# Design review: a nanobody against a bacterial DUF6697 domain-containing protein

The target is a DUF6697 domain-containing protein from bacteria; the sequence shown may be one domain of it.

Target sequence: MFDKTKSYARKEIQELVGGEIQTYLPQKNKRILAGCFNRELNPDCPSQVQAGNAGKVTTKAELLISQPDNVFPVFIKPNESSRLYKYIGQYSCLGGTNEQSVLDQAESKSGRYGELSYVFDLQEVE

Starting nanobody, the first template: QVQLQESGGGLVQAGGSLRLSCAASGSIRSNNAMGWYRQAPGKQREFVAISVGDITNDAGSVKGRFTISRDNAKNTVYLQMNSLEPEDTAVYYCNVQRNFVQYWGQGTQVTVSA

The two are predicted to dock like this:
Amino acid sequence: MFDKTKSYARKEIQELVGGEIQTYLPQKNKRILAGCFNRELNPDCPSQVQAGNAGKVTTKAELLISQPDNVFPVFIKPNESSRLYKYIGQYSCLGGTNEQSVLDQAESKSGRYGELSYVFDLQEVE
Amino acid sequence: QVQLQESGGGLVQAGGSLRLSCAASGSIRSNNAMGWYRQAPGKQREFVAISVGDITNDAGSVKGRFTISRDNAKNTVYLQMNSLEPEDTAVYYCNVQRNFVQYWGQGTQVTVSA
């Protein structure tokens, strides 16, 4: 279905998986359909993802954490200026936390001090 | 460390209801994920329901028959199980996620007779 050697525009991802186009965790009917992450903001993705503290972003993280049986494709762009994502694989969410000590450690890696609501872990399926 | 104690299991006729409880000890915040899994004989442990923040979710296999709820003041999560079927027979385990560690209870047996 997805090709690890191909780059995908965000709209192309939305056409293939559905859901919203302006979010890192597009969903439909309360099911997360993909992860679309920026490596610059998430130096440890896909293994660990830092969710910002805006209300909609927080809700998406909680929704994903609530779906331990969901398997979804992950796409990563290298930086903010890139319009293209690379397909990384199929992943499931192992869980997440908003414990301040974990947020503080994650923030120190990305420089996103005071900007996080959750950190969640993903595992490649297969 | 987190310790979990399930209660409320037992034997019930098909179509009946049970309410499971799980009290957590230790340092648990309202937005730590708490939930329920089950394992039937000869089968893998499977997800049943989870509560995290204001979000709840349940597995398709329980299809709105089960409702998870939570009392954060008591560090307790509940599973209301309605319209029970023999296929729901399993050991039900409470689960809490904290700092990427999964904590499990000892389990409570639910047996649904035809």

All structures and binding effects described here are computed; none has been measured. Residues are numbered sequentially along each chain, not by an antibody scheme.

## Step 1: G53→S

G53 sits in the nanobody's second binding loop, CDR2, where it only grazes E62 on a target helix. The substitution G53→S adds a small hydroxyl-bearing side chain where there was none.

The change is predicted to be beneficial, and S53 joins the template. The modelled contact hardly differs: S53 also just grazes E62. A small polar group should be at ease beside an acid, but the contacts themselves do not explain the gain.

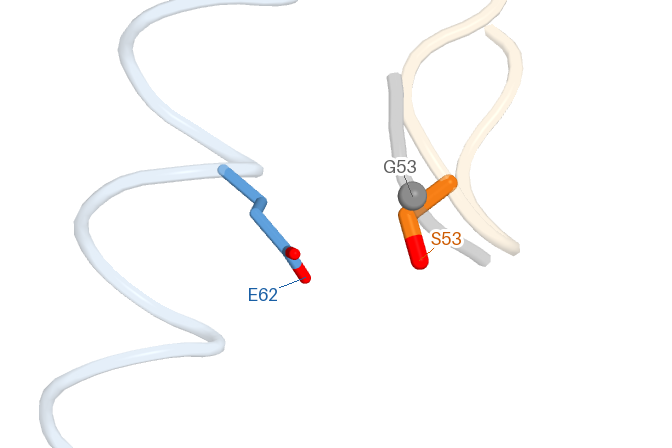
Close-up of G53→S near the target's E62, with the old side chain in gray, the new one in orange and the target's residues in blue. Each close-up shows one of several predicted models, with close polar atoms joined by dashes; the discussion ignores those that don't recur across predictions.

## Step 2: A59→E and R98→P

Two substitutions come together. A59, at the end of CDR2, lightly brushes the target's D69. R98, in the third binding loop, CDR3, lightly brushes E99, an acid in a target loop.

The pair ranks worse in predicted binding, so the template keeps A59 and R98. E59 has no lasting contact with the target, while the backbone of P98 hydrogen-bonds to the target's T97. Neighboring N99 loses its contact with E99. Trading a positive charge for proline beside an acid is a plausible cost, as is placing an acid near D69, but the two effects cannot be separated.

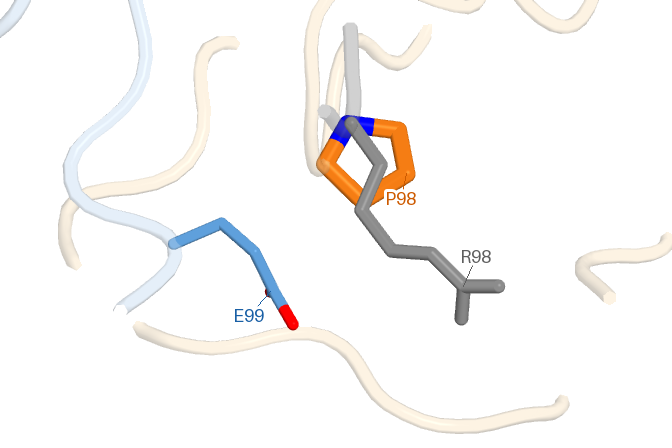
Close-up of R98→P near the target's E99.

## Step 3: V52→K, Q97→K and N99→R

All three substitutions bring in positive charge. V52, in CDR2, lies against the target's E62, I65 and S66. Q97, in CDR3, makes light contact with I65, L94, G95 and G96. N99, also in CDR3, rests on E99.

Predicted binding is strongly reduced, and the template stays as it is. The model finds no reliable placement for the altered nanobody, so there are no new contacts to interpret. Lysine at 52 would put a charge where a nonpolar side chain had met I65, which may contribute, though nothing here isolates it from the other two.

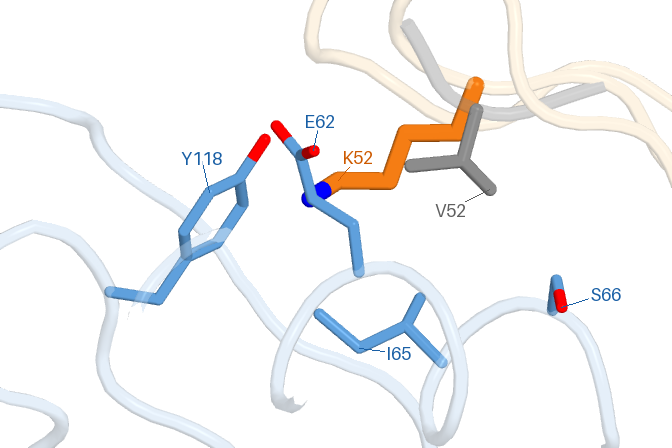
Close-up of V52→K, laid onto the earlier design's pose, with the target's E62, I65, S66 and Y118.

## Step 4: R29→H, S53→Y and N99→R

R29, in the first binding loop, CDR1, hydrogen-bonds to the target's N98. S53 grazes E62, and N99 rests on E99. The three substitutions put a histidine, a tyrosine and an arginine in their places.

By the model, this variant is much less likely to bind, and none of the three is carried forward. Yet Y53 makes fuller contact with E62, and R99 forms a salt bridge with E99, as does the binder's own R98. Only H29 loses out, with no lasting contact to the target. The added contacts do not account for so large a drop; a favorable charge pair is evidently not enough to secure a good prediction.

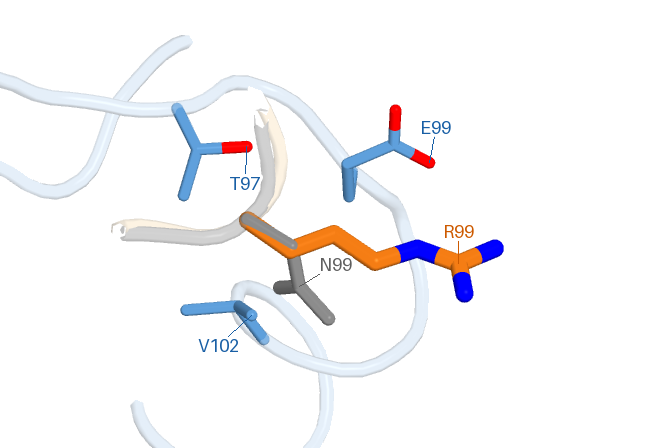
Close-up of N99→R with the target's T97, E99 and V102.

## Step 5: F100→I

F100, in CDR3, has the widest reach of any binder side chain in the template. It touches the target's G95, G96, T97, V102, V119, F120 and D121, a surface built from strands and one helix. Isoleucine is also nonpolar, but smaller and not aromatic.

This single substitution is predicted to be deleterious, so F100 stays. I100 holds on to G96, T97 and D121 but no longer reaches G95, V102, V119 or F120. The likely reason is lost nonpolar contact, especially with the two valines.

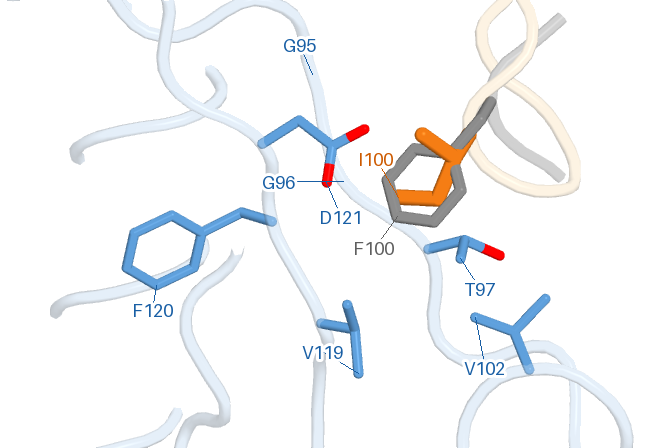
Close-up of F100→I with the target's G95, G96, T97, V102, V119, F120 and D121.

## Step 6: N57→L

N57 sits in CDR2. Its side chain hydrogen-bonds to the backbone of the target's S66 and also rests against that residue. Leucine is similar in size but nonpolar.

The substitution is predicted to be severely damaging, and the template retains N57. No dependable pose emerges for the variant, so its contacts cannot be read. Leucine's side chain cannot form a hydrogen bond, and losing the one to S66 is the probable cause.

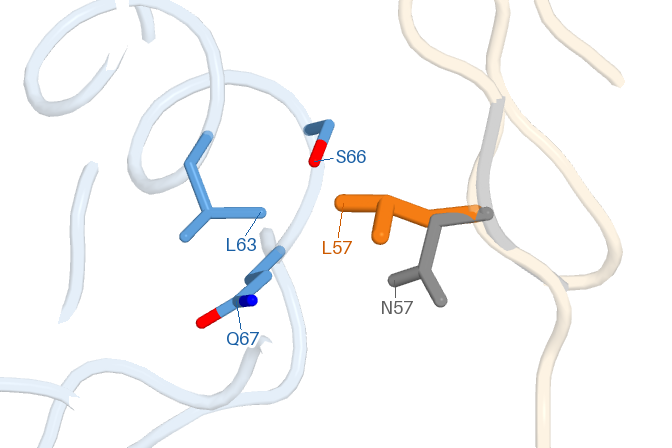
Close-up of N57→L, laid onto the earlier design's pose, with the target's L63, S66 and Q67.

## Step 7: Q97→E

Q97 lies in CDR3, in light contact with the target's I65, L94, G95 and G96. Glutamate has nearly the same shape as glutamine but carries a negative charge.

Predicted binding falls sharply, and Q97 remains in the template. E97 still brushes G95 and G96 but no longer meets I65 or L94. Because shape barely changes, charge is the natural suspect: the model shows no positively charged target partner for E97.

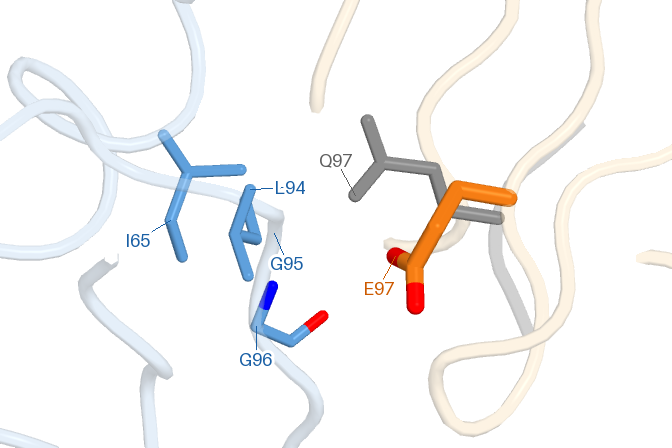
Close-up of Q97→E with the target's I65, L94, G95 and G96.

## Step 8: F100→L and Q102→H

F100 again spans the target's G95, G96, T97, V102, V119, F120 and D121. Q102, further along CDR3, uses its side chain to hydrogen-bond to the backbone of L94. The substitutions put leucine at 100 and histidine at 102.

The pair ranks better in predicted binding, and both changes enter the template. L100 touches fewer residues than F100 did, keeping G96, T97, V102 and D121, while H102 preserves the hydrogen bond to L94. Elsewhere, the side chain of Q97 now hydrogen-bonds to the backbone of G96, and R98 forms a salt bridge with E99. These polar contacts may offset the smaller footprint at 100, but the pair does not show which substitution matters more.

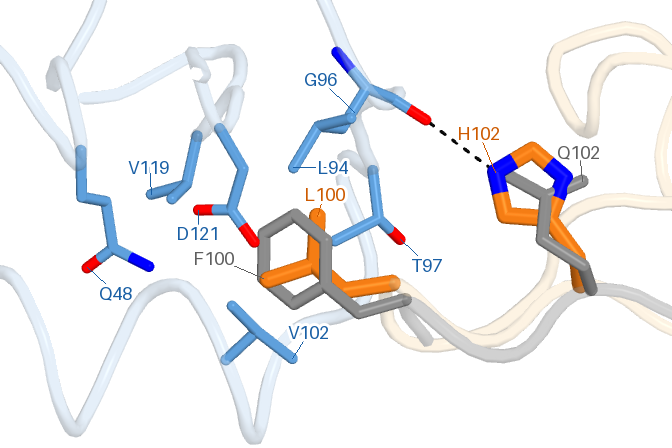
Close-up of F100→L and Q102→H with the target's Q48, L94, G96, T97, V102, V119 and D121.

## Step 9: V52→Y and L100→N

V52 touches the target's E62, I65 and S66 from CDR2. L100 covers G96, T97, V102 and D121 from CDR3. One substitution brings a large aromatic ring, the other a small polar side chain.

The double variant is predicted to be highly deleterious, so V52 and L100 both stay. The model offers no trustworthy pose. Asparagine is a poor match for the nonpolar side chain of V102, and tyrosine is much bulkier than valine; either could be at fault.

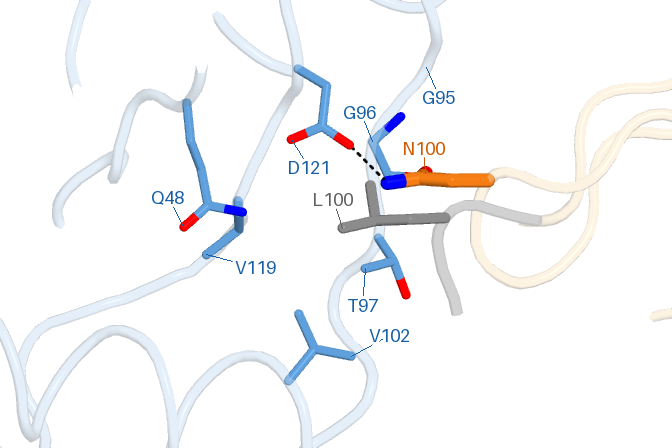
Close-up of L100→N with the target's Q48, G95, G96, T97, V102, V119 and D121.

## Step 10: S53→L and R98→Y

S53 grazes the target's E62, and R98 holds a salt bridge with E99. The substitutions replace them with a nonpolar leucine and an aromatic tyrosine.

The model rates this pair much less likely to bind, and the template is unchanged. L53 makes fuller contact with E62, but Y98 only brushes E99 and the salt bridge is gone. In CDR2, I50 gains P68, I55 exchanges L63 for S66, and V52 loses E62. A nonpolar side chain against an acid and a lost charge pair are both plausible costs, not separated here.

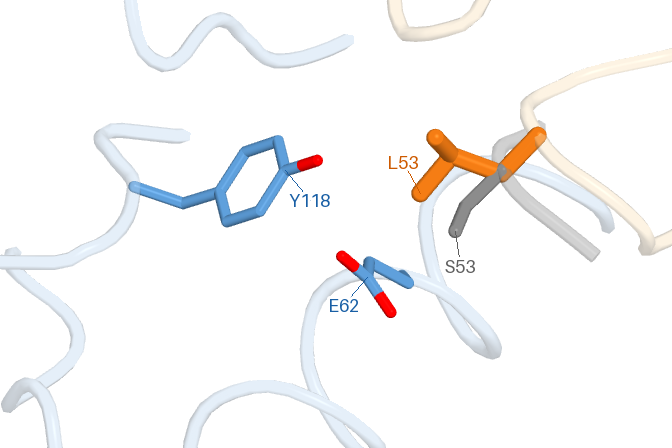
Close-up of S53→L with the target's E62 and Y118.

## Step 11: S53→G, A59→R and R98→Y

S53 has its slight contact with the target's E62, A59 brushes D69, and R98 is salt-bridged to E99. Here S53 returns to the original glycine, A59 becomes arginine, and R98 becomes tyrosine.

The trio is predicted to be about neutral, and the template is not updated. G53 and R59 make only the same slight contacts as their predecessors, while Y98 rests on E99. N31, in CDR1, gains contact with Y118, including a hydrogen bond from its backbone, and L100 exchanges T97 for V119. Losing the charge pair at 98 is therefore not always costly in the model, perhaps because the aromatic ring still covers E99.

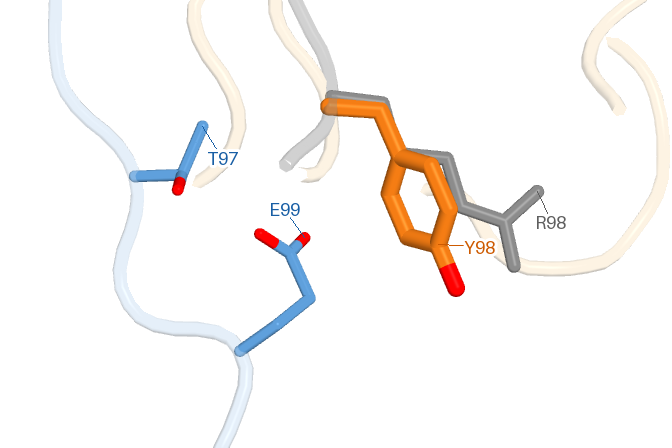
Close-up of R98→Y with the target's T97 and E99.

## Step 12: N99→A

In the current template, N99 touches the target's E99 and V102. Alanine removes the polar part of the side chain and leaves a single methyl group.

Predicted binding is essentially unchanged, so N99 stays for now. A99 keeps its contact with E99 but not with V102, and V52 loses its contact with E62. The asparagine's polar group seems to contribute little, consistent with the absence of any recorded hydrogen bond.

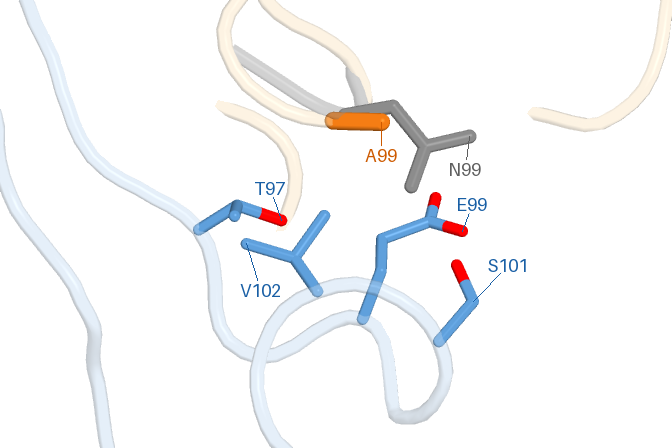
Close-up of N99→A with the target's T97, E99, S101 and V102.

## Step 13: N31→Y and L100→H

N31, in CDR1, brushes the target's N98 and Y118. L100 covers G96, T97, V102 and D121. The substitutions place an aromatic ring at each position, the one at 100 being the more polar.

The pair is predicted to be damaging, and N31 and L100 remain. Y31 makes fuller contact with N98 and Y118. H100 hydrogen-bonds to D121 and touches T97, V102 and V119, but loses G96. More contact does not mean a better prediction here; a polar ring among the valines may be part of the cost, though Y31 cannot be excluded.

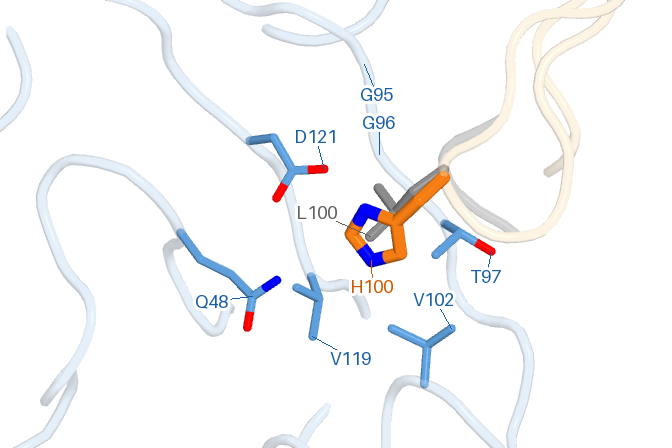
Close-up of L100→H with the target's Q48, G95, G96, T97, V102, V119 and D121.

## Step 14: V52→I, R98→K and N99→A

V52 meets the target's E62, I65 and S66; R98 is salt-bridged to E99; N99 touches E99 and V102. The substitutions are conservative at 52 and 98, while 99 becomes alanine.

Together they are predicted to be advantageous, and all three enter the template. I52 touches E62, I65 and Y118, giving up S66. K98 and A99 both rest on E99, though the salt bridge is no longer seen, and S53 now hydrogen-bonds to E62. The slightly larger nonpolar side chain at 52 may help. N99→A is neutral alone in step 12, but that does not settle how credit divides within this trio.

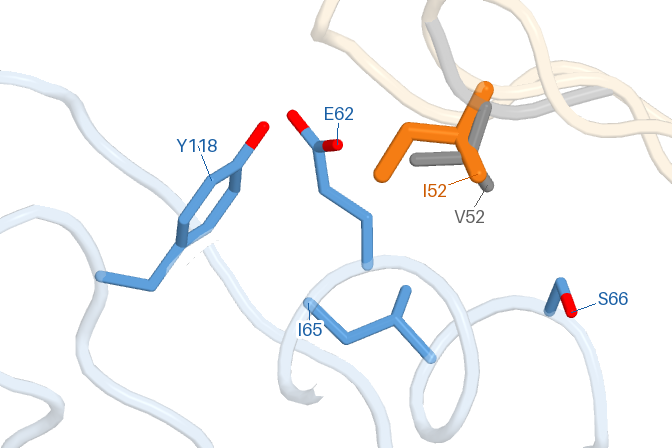
Close-up of V52→I with the target's E62, I65, S66 and Y118.

## Step 15: R29→Y, A59→T and L100→E

R29 has no lasting target contact in this template, A59 brushes D69, and L100 covers the target's G96, T97, V102 and D121. The last substitution exchanges a nonpolar side chain for an acid.

The trio ranks worse in predicted binding, leaving the template as it was. Neither Y29 nor T59 holds a steady contact. E100 keeps only V102 and lies close to D121, another acid. Repulsion between these like charges is the likeliest contributor, although the other two changes are not ruled out.

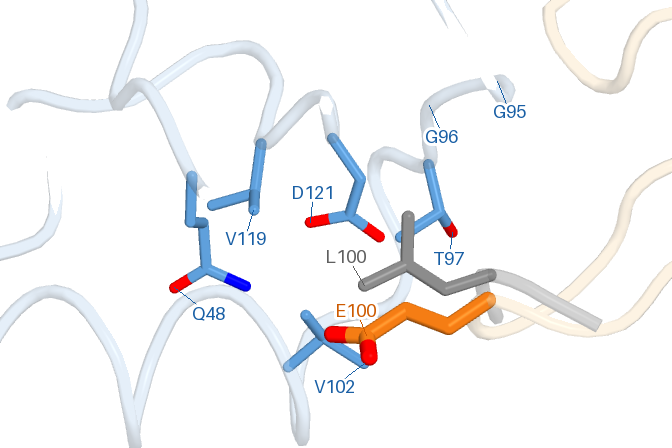
Close-up of L100→E with the target's Q48, G95, G96, T97, V102, V119 and D121.

## Step 16: I50→V and L100→I

I50, in CDR2, rests on the target's S66, and L100 covers G96, T97, V102 and D121. Both substitutions stay nonpolar: valine is slightly smaller than isoleucine, while isoleucine matches leucine in size but branches differently.

The predicted loss is large, and I50 and L100 are kept. V50 still touches S66. I100 retains T97 and V102 but loses G96 and D121, while the backbone of N31 gains a hydrogen bond to Y118. The poorer fit of I100 is a reasonable suspect, but these modest contact changes do not fully explain the size of the drop.

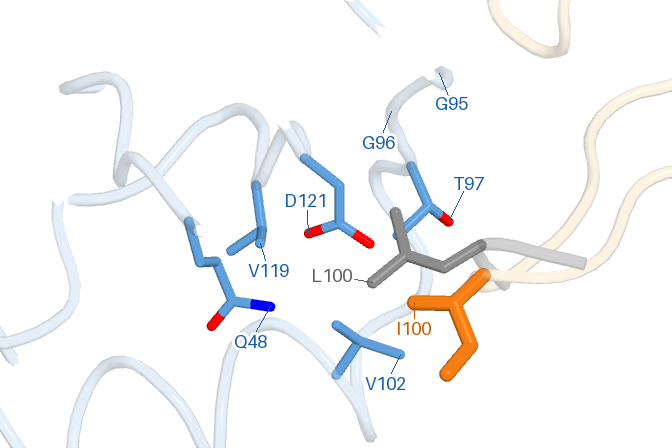
Close-up of L100→I with the target's Q48, G95, G96, T97, V102, V119 and D121.

## Step 17: N32→M, I52→T and N57→R

N32, in CDR1, brushes the target's E99. I52 touches E62, I65 and Y118. N57 rests on S66 and hydrogen-bonds to its backbone. The substitutions bring in methionine, threonine and arginine.

The combination is predicted to be strongly deleterious, and none of it is adopted. M32 still only brushes E99, and T52 has no lasting contact. R57 keeps the hydrogen bond to S66 and adds a salt bridge with D69 and contact with Q67. Meanwhile S53 loses its hydrogen bond to E62, and A99 its contact with E99. The smaller, more polar side chain at 52 probably gives up useful nonpolar contact, though the trio does not isolate it.

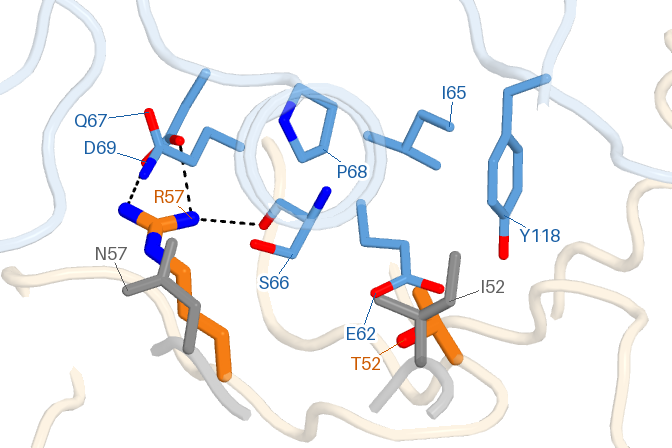
Close-up of N57→R and I52→T with the target's E62, I65, S66, Q67, P68, D69 and Y118.

## The final design

The overall best is the template from step 14. It differs from the starting nanobody by V52→I, G53→S, R98→K, N99→A, F100→L and Q102→H, and its predicted binding is far better than the start's.

Final nanobody: QVQLQESGGGLVQAGGSLRLSCAASGSIRSNNAMGWYRQAPGKQREFVAISISDITNDAGSVKGRFTISRDNAKNTVYLQMNSLEPEDTAVYYCNVQKALVHYWGQGTQVTVSA

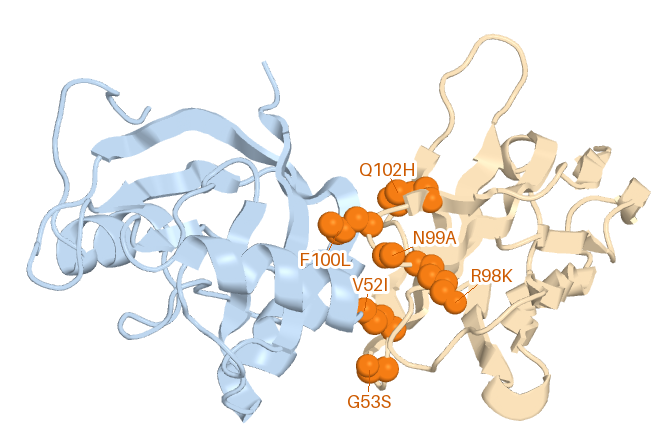
The whole final complex, with the target in pale blue, the binder in pale orange and the side chains that differ from the start shown as orange spheres.

## What this target wants from a binder

The predictions favor two cooperating patches. In CDR2, position 52 calls for a compact, branched nonpolar side chain against the target's E62 and I65: valine works and isoleucine appears in the best design, while lysine, tyrosine and threonine all occur in variants that fall far behind. N57 is best kept for its hydrogen bond to the backbone of S66. Leucine there fails alone; arginine keeps the bond but appears only in a failed trio. At 53, serine helps on its own, and larger side chains fare badly in mixed variants despite touching E62 more.

In CDR3, position 100 needs a nonpolar side chain that fits G96, T97, V102 and D121. Leucine is the favored choice, though it arrived together with H102; isoleucine is worse alone, and polar or acidic replacements appear only in losing combinations. Q97 should stay uncharged, since glutamate is sharply worse alone. H102 keeps the hydrogen bond to the backbone of L94. Near E99, lysine at 98 and alanine at 99 suit the best design, but a salt bridge there is neither sufficient nor clearly required.

What to avoid, on these predictions, is charge at 97, an acid near D121, and judging a substitution by its number of contacts alone.